Biochemist: The target is bacterial methylthioribulose-1-phosphate dehydratase.

Target sequence: MNKYELLNQFKLFGRDLFLMGINNSHSGNISHFSKGGEGVITITRSGAMLGNISINDLIETSLKPNEYSDKNASRELVVHRAIYETCGCQAIIHSHPPSAIALSLKTNLIRPIDAEGGYYFPQGIKVIEAASAVASPEVAAKIAPLLKTEKIVVVRGHGSFAAGKTLEECFLYTSVLESICKAIINYAIIANANI

Starting minibinder: QGYPENMEDMFGTPEGRAELKRQLDSIKKYLIELKENGDLELLKGAMKYVKLLAEDNKELVEKYDAKELIEALDFIEELEKQ

This is the structural model for those sequences.
């Protein structure tokens, strides 16, 4: 995928995440991994507005830390890099889905109650505990091995990391996660209202 | 700032070192749980990442004498003997 095609995908999914209310104006980060040569990670810069990505928001770096090429990359680069080192994925979306974040405070496993959620995630979506900090080795250590077999994982109170072969897959998993969580919350509201 | 500055602050400030220790302690607890639960593939992956973290930041570990990470590596070596 060339840089212009990749920019168009970053713009498309970043905008849709924002419009869906999954990310606020400055939350989240997106990356892609091109395997050719030593491999290239393209990641959103620190402070990028995902709903309005331009070429200057894209940082190119590698699997190995490099002080120069890593400059201004997302603070979550350490987690993205760990995932690429561990799984055969080529795309990652980190998002702050509000309903998923809320449910993550109440359970270690988000179990779908809707048919579509049950189709995509019949075993549920795992929630892990981690202190969220800048340059978060703890999150990387916990979620990168999980994403070898899971498509998306939630960090309690923080957000989600989706990994796939394409950014579209990551967007799908992220949007289904939030739909699952909205259904659960809406059902709980209806159940308490005796409707 | 960017990722390298954040890692330098992690190793090079008192607040960063306290946070690093907190995270490494959490990782050690997680490794024990994985081993007790028989989650061996997750255990291998998490241990591999800690080794990679130390290798990729070797210069910072030396520059700031990051004993917390060295101790985590020793813990992993002991855990592997079991």
């Amino acid at each position: 995928m060339n840089k212009y095609e990749l920019l168009n995908q970053f713009k498309l999914f970043g905008r849709d995440l924002f419009l869906m209310g999954i990310n606020n104006s400055h939350s989240g980060n997106i990356s892609h991994f091109s395997k050719g040569g030593e491999g290239v990670i393209t990641i959103t810069r620190s402070g990028a507005m995902l709903g309005n990505i331009s070429i200057n928001d894209l940082i190119e770096t590698s699997l190995k830390p490099n002080e120069y090429s890593d400059k201004n990359a997302s603070r979550e680069l350490v987690v993205h890099r760990a995932i690429y080192e561990t799984c055969g994925c080529q795309a990652i979306i980190h998002s702050h889905p509000p309903s998923a974040i809320a449910l993550s405070l109440k359970t270690n496993l988000i179990r779908p109650i809707d048919a579509e959620g049950g189709y995509y995630f019949p075993q549920g979506i795992k929630v892990i505990e981690a202190a969220s900090a800048v340059a978060s080795p703890e999150v990387a250590a916990k979620i990168a091995p999980l994403l070898k077999t899971e498509k998306i994982v939630v960090v309690r109170g923080h957000g989600s990391f989706a990994a796939g072969k394409t950014l579209e897959e990551c967007f799908l998993y992220t949007s289904v996660l939030e739909s699952i969580c909205k259904a659960i919350i809406n059902y709980a509201i209806i159940a308490n209202a005796n409707i | 700032q960017g990722y390298p500055e954040n890692m330098e602050d992690m190793f090079g400030t008192p607040e960063g070192r306290a946070e690093l220790k907190r995270q490494l302690d959490s990782i050690k607890k997680y490794l024990i749980e994985l081993k007790e639960n028989g989650d061996l593939e997750l255990l291998k992956g998490a241990m591999k990442y800690v080794k990679l973290l130390a290798e990729d930041n070797k210069e910072l570990v030396e520059k700031y004498d990051a004993k917390e990470l060295i101790e985590a590596l020793d813990f992993i070596e002991e855990l592997e003997k079991q």

Structural biologist: Every structure and change in binding here comes from a computational model, not from measurement.

Biochemist: What does G2A+L42M+Y49F do to the binder?

Structural biologist: Predicted affinity decreases sharply. Position 2 stays unengaged, and M42 keeps leucine's contacts with target P145 and L146. F49 loses its hydroxyl but still meets target A82, P137, A140 and A141, adding V78. Binder L52 loses touch with target E85, though that hardly explains so large a drop.

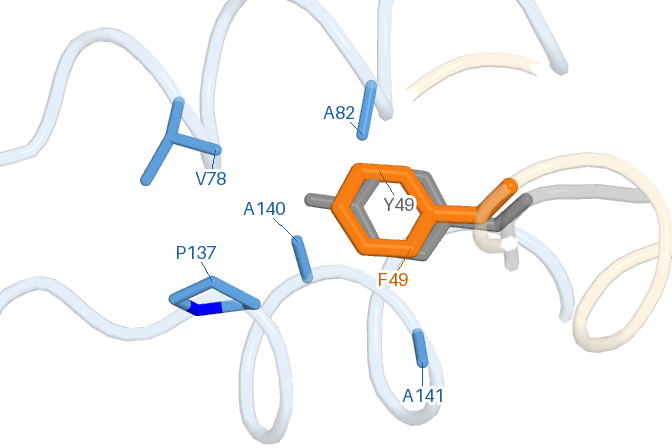
Y49F beside target V78, A82, P137, A140 and A141, with the old side chain gray, the new one orange and target residues blue. In every panel, a dashed line is a polar contact in that particular model; a bond that most other predictions lack is treated as absent in the text.

Biochemist: And Q1G+G2N+P4Y, in the N-terminal loop?

Structural biologist: It scores level with the baseline, which remains the starting design. The previously little-engaged loop now reaches the target: G1 makes a backbone hydrogen bond to S46, N2 meets N72, and Y4 meets E67. Binder M10 also touches target P137. Extra contacts need not bring a gain.

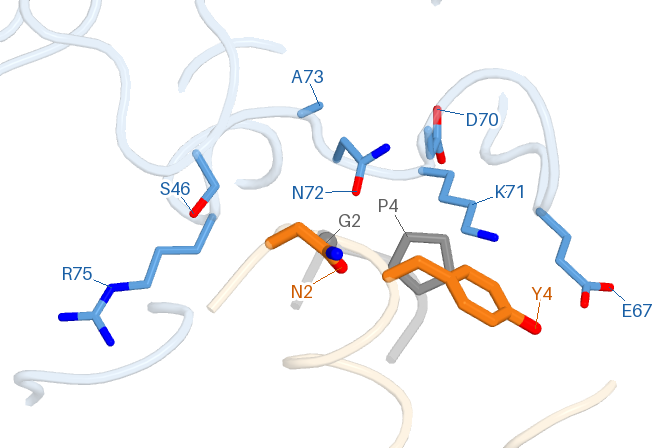
G2N+P4Y near target E67, N72 and R75.

Biochemist: What about G2H+N6S?

Structural biologist: Predicted affinity is essentially unchanged, so neither is kept. Both loop positions lack lasting target contacts before and after, although binder M10 again reaches target P137.

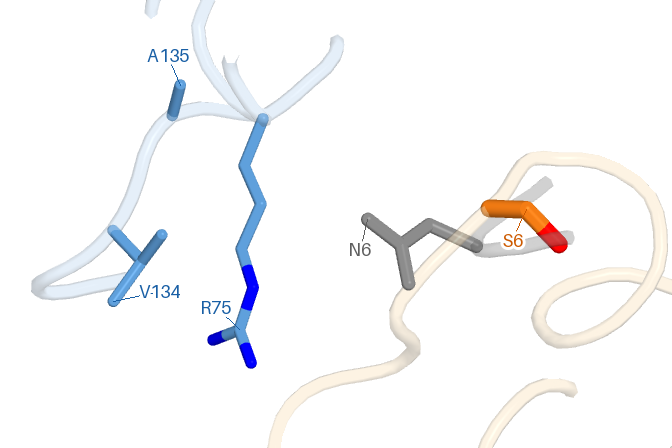
N6S near target R75, V134 and A135.

Biochemist: How does S26H+L42Q+A46R fare?

Structural biologist: It scores far below the baseline, and the model cannot place it reliably. In the baseline, S26 in helix 2 hydrogen-bonds to target E138 and K142. In helix 3, L42 covers target P145 and L146, while A46 grazes A141 and P145. Crowding or added polarity could be responsible.

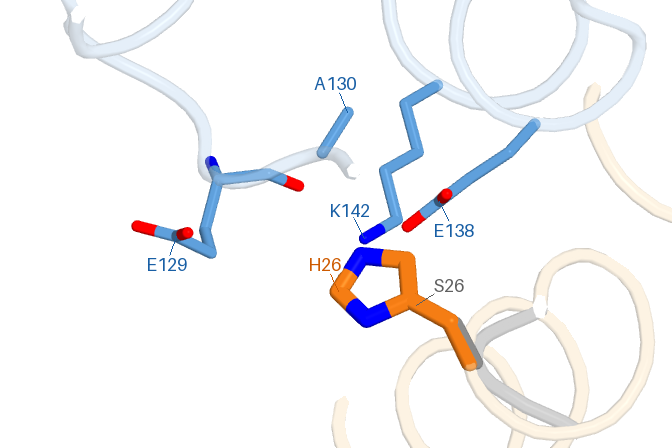
S26H on the earlier design's pose, near target E138 and K142.

Biochemist: Next is Y3I+Q23R+I27V.

Structural biologist: That is computed to be strongly unfavorable, with no dependable binding mode. Y3 has no stable contact to lose, but Q23 hydrogen-bonds to the backbone of target E138, and I27 rests against E138 and A141. Arginine may not reproduce that bond, and valine has less reach.

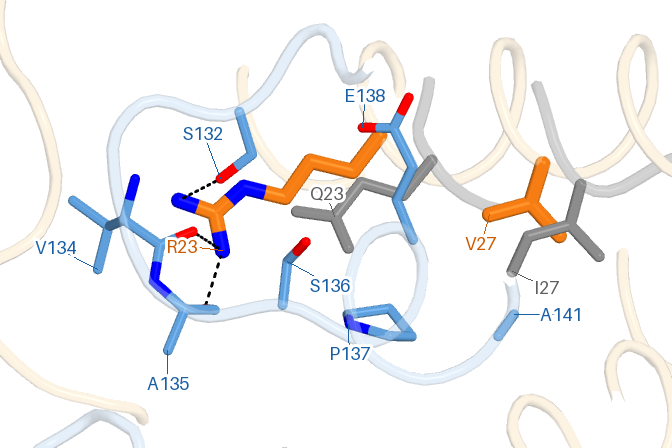
Q23R+I27V near target P137, E138 and A141.

Biochemist: What happens with I27K+Y30D?

Structural biologist: It badly underperforms in silico, and its placement is uncertain. Baseline I27 lies against target E138 and A141, and Y30 against K142. The new charges look complementary on paper, but probably cannot replace the nonpolar surface those side chains supply.

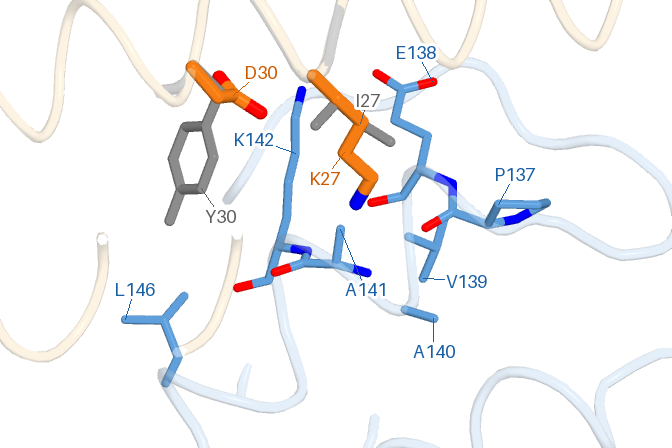
I27K+Y30D on the earlier design's pose, near target E138, A141 and K142.

Biochemist: And Q23Y+I27L+L42I?

Structural biologist: Predicted affinity decreases steeply, leaving no trustworthy pose. Q23's amide, which bonds to the target's E138 backbone, gives way to a bulky ring. Positions 27 and 42 stay hydrophobic but branch differently, which might disturb their fit against target A141 and P145, respectively.

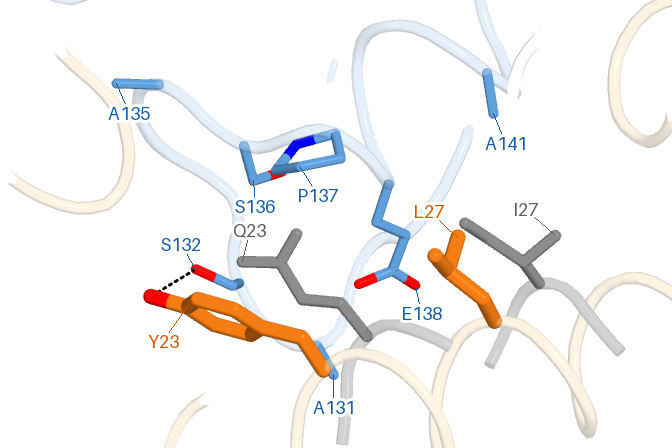
Q23Y+I27L near target S132, E138 and A141.

Biochemist: What comes of P4A+Y30Q+L42N?

Structural biologist: It scores well below the baseline and cannot be positioned with confidence. P4 has no regular target partner. The likelier cost is replacing Y30's ring beside target K142, and L42's hydrocarbon beside target P145 and L146, with polar amides.

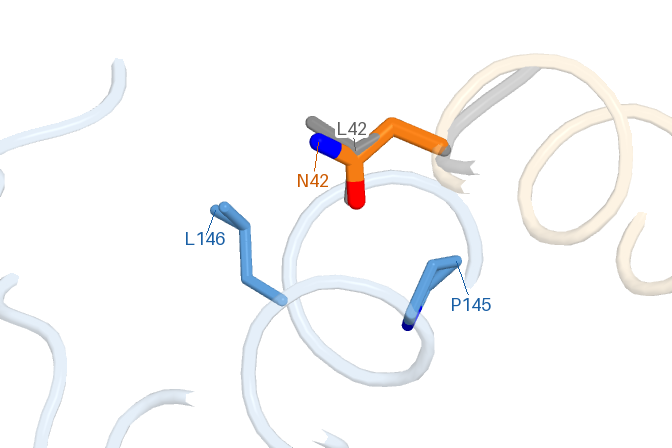
L42N on the earlier design's pose, near target P145 and L146.

Biochemist: How about Q23M+S26G?

Structural biologist: The pair is computed to be highly unfavorable, with the binding mode unresolved. It removes the side-chain groups that hydrogen-bond to target E138 and K142. Glycine may also weaken helix 2.

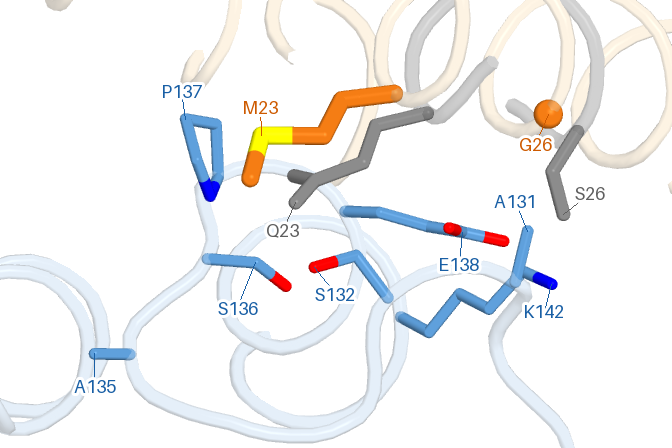
Q23M+S26G near target E138 and K142.

Biochemist: And N6V+E19I?

Structural biologist: Predicted affinity decreases greatly, and no reliable pose emerges. Neither N6 in the loop nor E19 in helix 2 consistently touches the target in the baseline, so the contacts do not explain this.

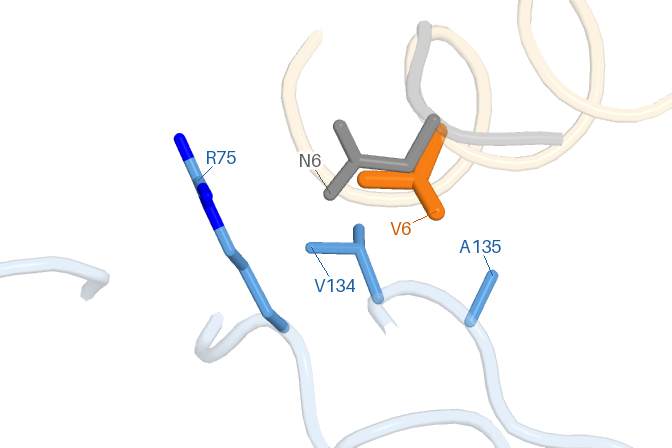
N6V on the earlier design's pose, near target R75, V134 and A135.

Biochemist: What does Y3F+L42V give?

Structural biologist: It performs about like the baseline in silico and is not kept. F3 gains a contact with target A135, while the shorter V42 holds target L146 but loses P145. These may offset each other, or both may matter little.

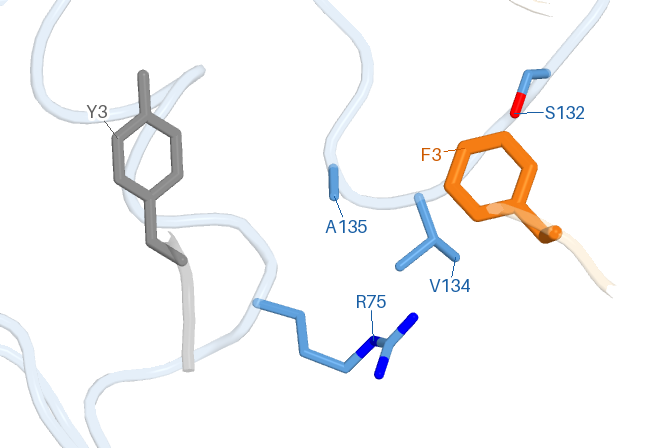
Y3F near target V134 and A135, with the old binder laid onto the new pose.

Biochemist: What about A46S+L52K, in helix 3?

Structural biologist: Predicted affinity increases, making this the new baseline. Where alanine only brushed target A141 and P145, binder S46 hydrogen-bonds to the A141 backbone. K52 keeps leucine's contact with target E85 and adds a salt bridge, as suits a long chain with a positive tip. Either substitution, or both, could account for the gain.

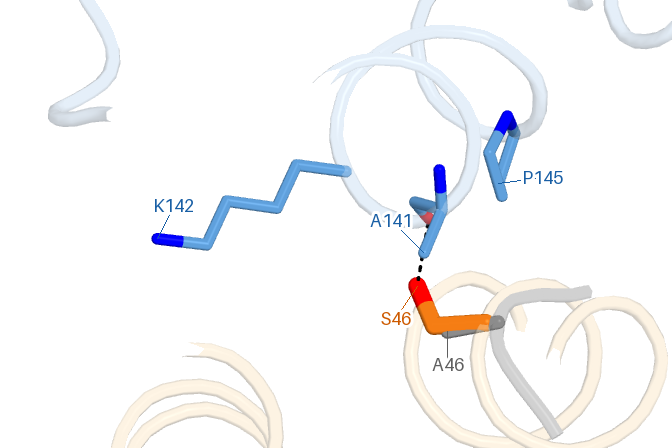
A46S near target A141, K142 and P145.

Biochemist: On that background, how does Q23Y+S26A do?

Structural biologist: It scores far below the new baseline, without a credible placement. There, Q23 hydrogen-bonds to target S132 as well as the E138 backbone, and S26 to E138 and K142. Alanine suits helices, so lost hydrogen bonds or tyrosine's bulk seem likelier causes than an unstable helix.

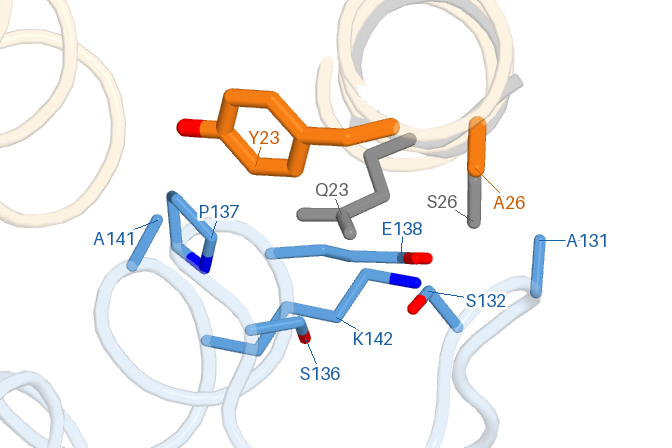
Q23Y+S26A near target S132, E138 and K142.

Biochemist: And E5N+E19N+I27Q?

Structural biologist: It underperforms heavily in silico, and the pose is in doubt. In this baseline, E5 forms a salt bridge with target R75, E19 hydrogen-bonds to target S132, and I27 meets target E138 and A141. Lost charge, shorter reach and added polarity could each contribute.

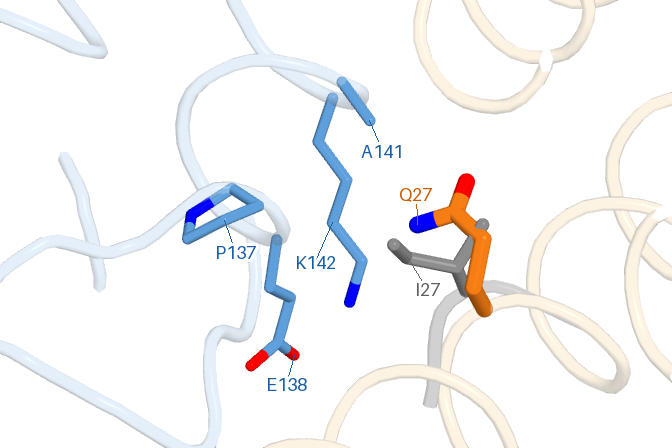
I27Q on the earlier design's pose, near target E138 and A141.

Biochemist: What happens with N6S+E19Q+L53F?

Structural biologist: It outperforms the baseline in silico, and all three carry forward. Position 6 remains unengaged, Q19 preserves the hydrogen bond to target S132, and F53 takes over leucine's contact with target P137. Binder Y3 gains target R75, while binder I27 loses target A141. Aromatic rings often sit well against proline, but F53's contribution is not isolated.

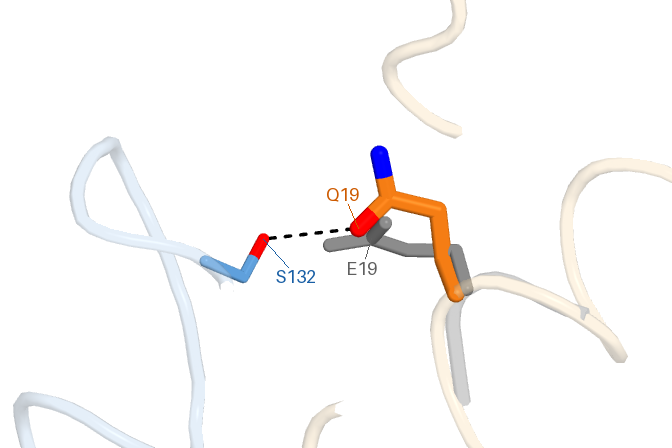
E19Q beside target S132.

Biochemist: How about D39E+L40D?

Structural biologist: Predicted affinity holds steady, and the baseline stands. These positions, where a loop enters helix 3, stay clear of the target before and after.

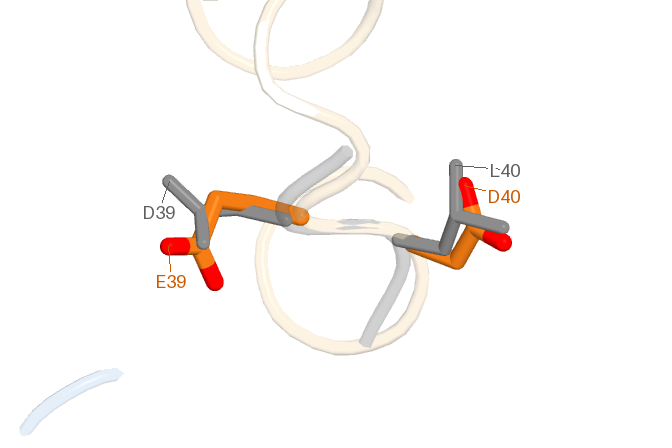
D39E+L40D, with no target residue close enough to draw.

Biochemist: And S26H+I27N?

Structural biologist: That is computed to be very unfavorable. H26 retains serine's hydrogen bonds to target E138 and K142, and also lies against E129, A130, A131 and E138. However, N27 only skims E138, A141 and K142, whereas isoleucine sat firmly against E138, and binder Y3 loses target R75. Poorer packing at 27 may outweigh histidine's added contacts.

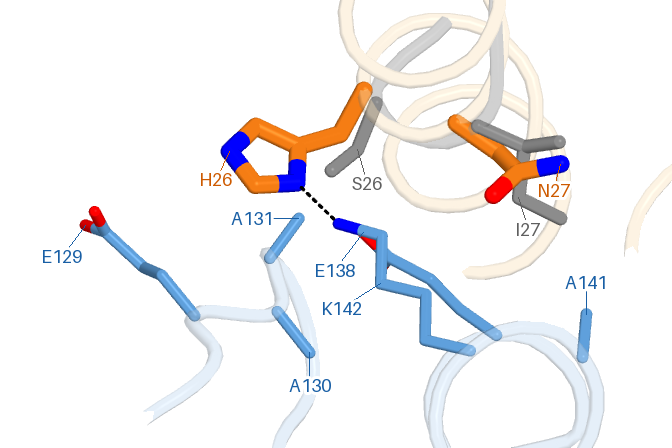
S26H+I27N near target E129, A130, A131, E138, A141 and K142.

Biochemist: Which design is best overall?

Structural biologist: The one carrying N6S+E19Q+A46S+L52K+L53F. It scores far above the start, with a confidently predicted interface.

Final sequence: QGYPESMEDMFGTPEGRAQLKRQLDSIKKYLIELKENGDLELLKGSMKYVKKFAEDNKELVEKYDAKELIEALDFIEELEKQ

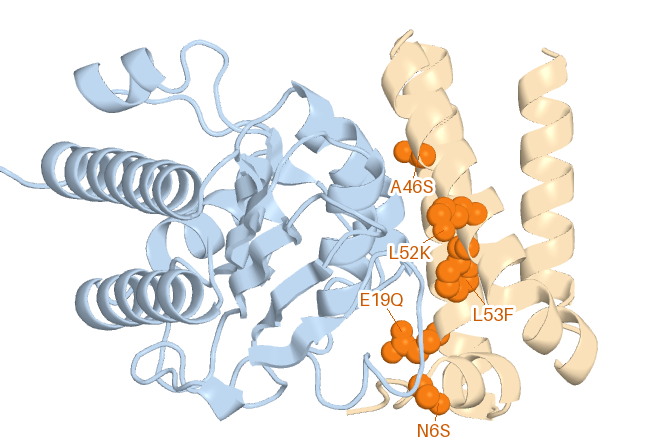
The final complex, with the target pale blue, the binder pale orange and side chains that differ from the start as orange spheres.

Biochemist: So what does this target want from a binder?

Structural biologist: The predictions favor two helices combining nonpolar contacts with well-placed polar groups. In binder helix 2, that means amides at 19 and 23 for target S132 and the E138 backbone, serine at 26 for E138 and K142, isoleucine at 27 against E138, and tyrosine at 30 against K142.

In binder helix 3, they favor a branched hydrophobe at 42 for target L146, a small hydroxyl at 46 for the A141 backbone, and tyrosine at 49 over A82, P137, A140 and A141. Lysine at 52 pairs with target E85, and phenylalanine at 53 covers P137. At the edge, binder Y3 and E5 engage target R75, and binder M10 meets P137.

The predictions argue against polar replacements at binder positions 27, 30 and 42, against disturbing Q23 or S26, and against adding loop contacts for their own sake. Because substitutions always come in groups here, each single-position preference remains an inference.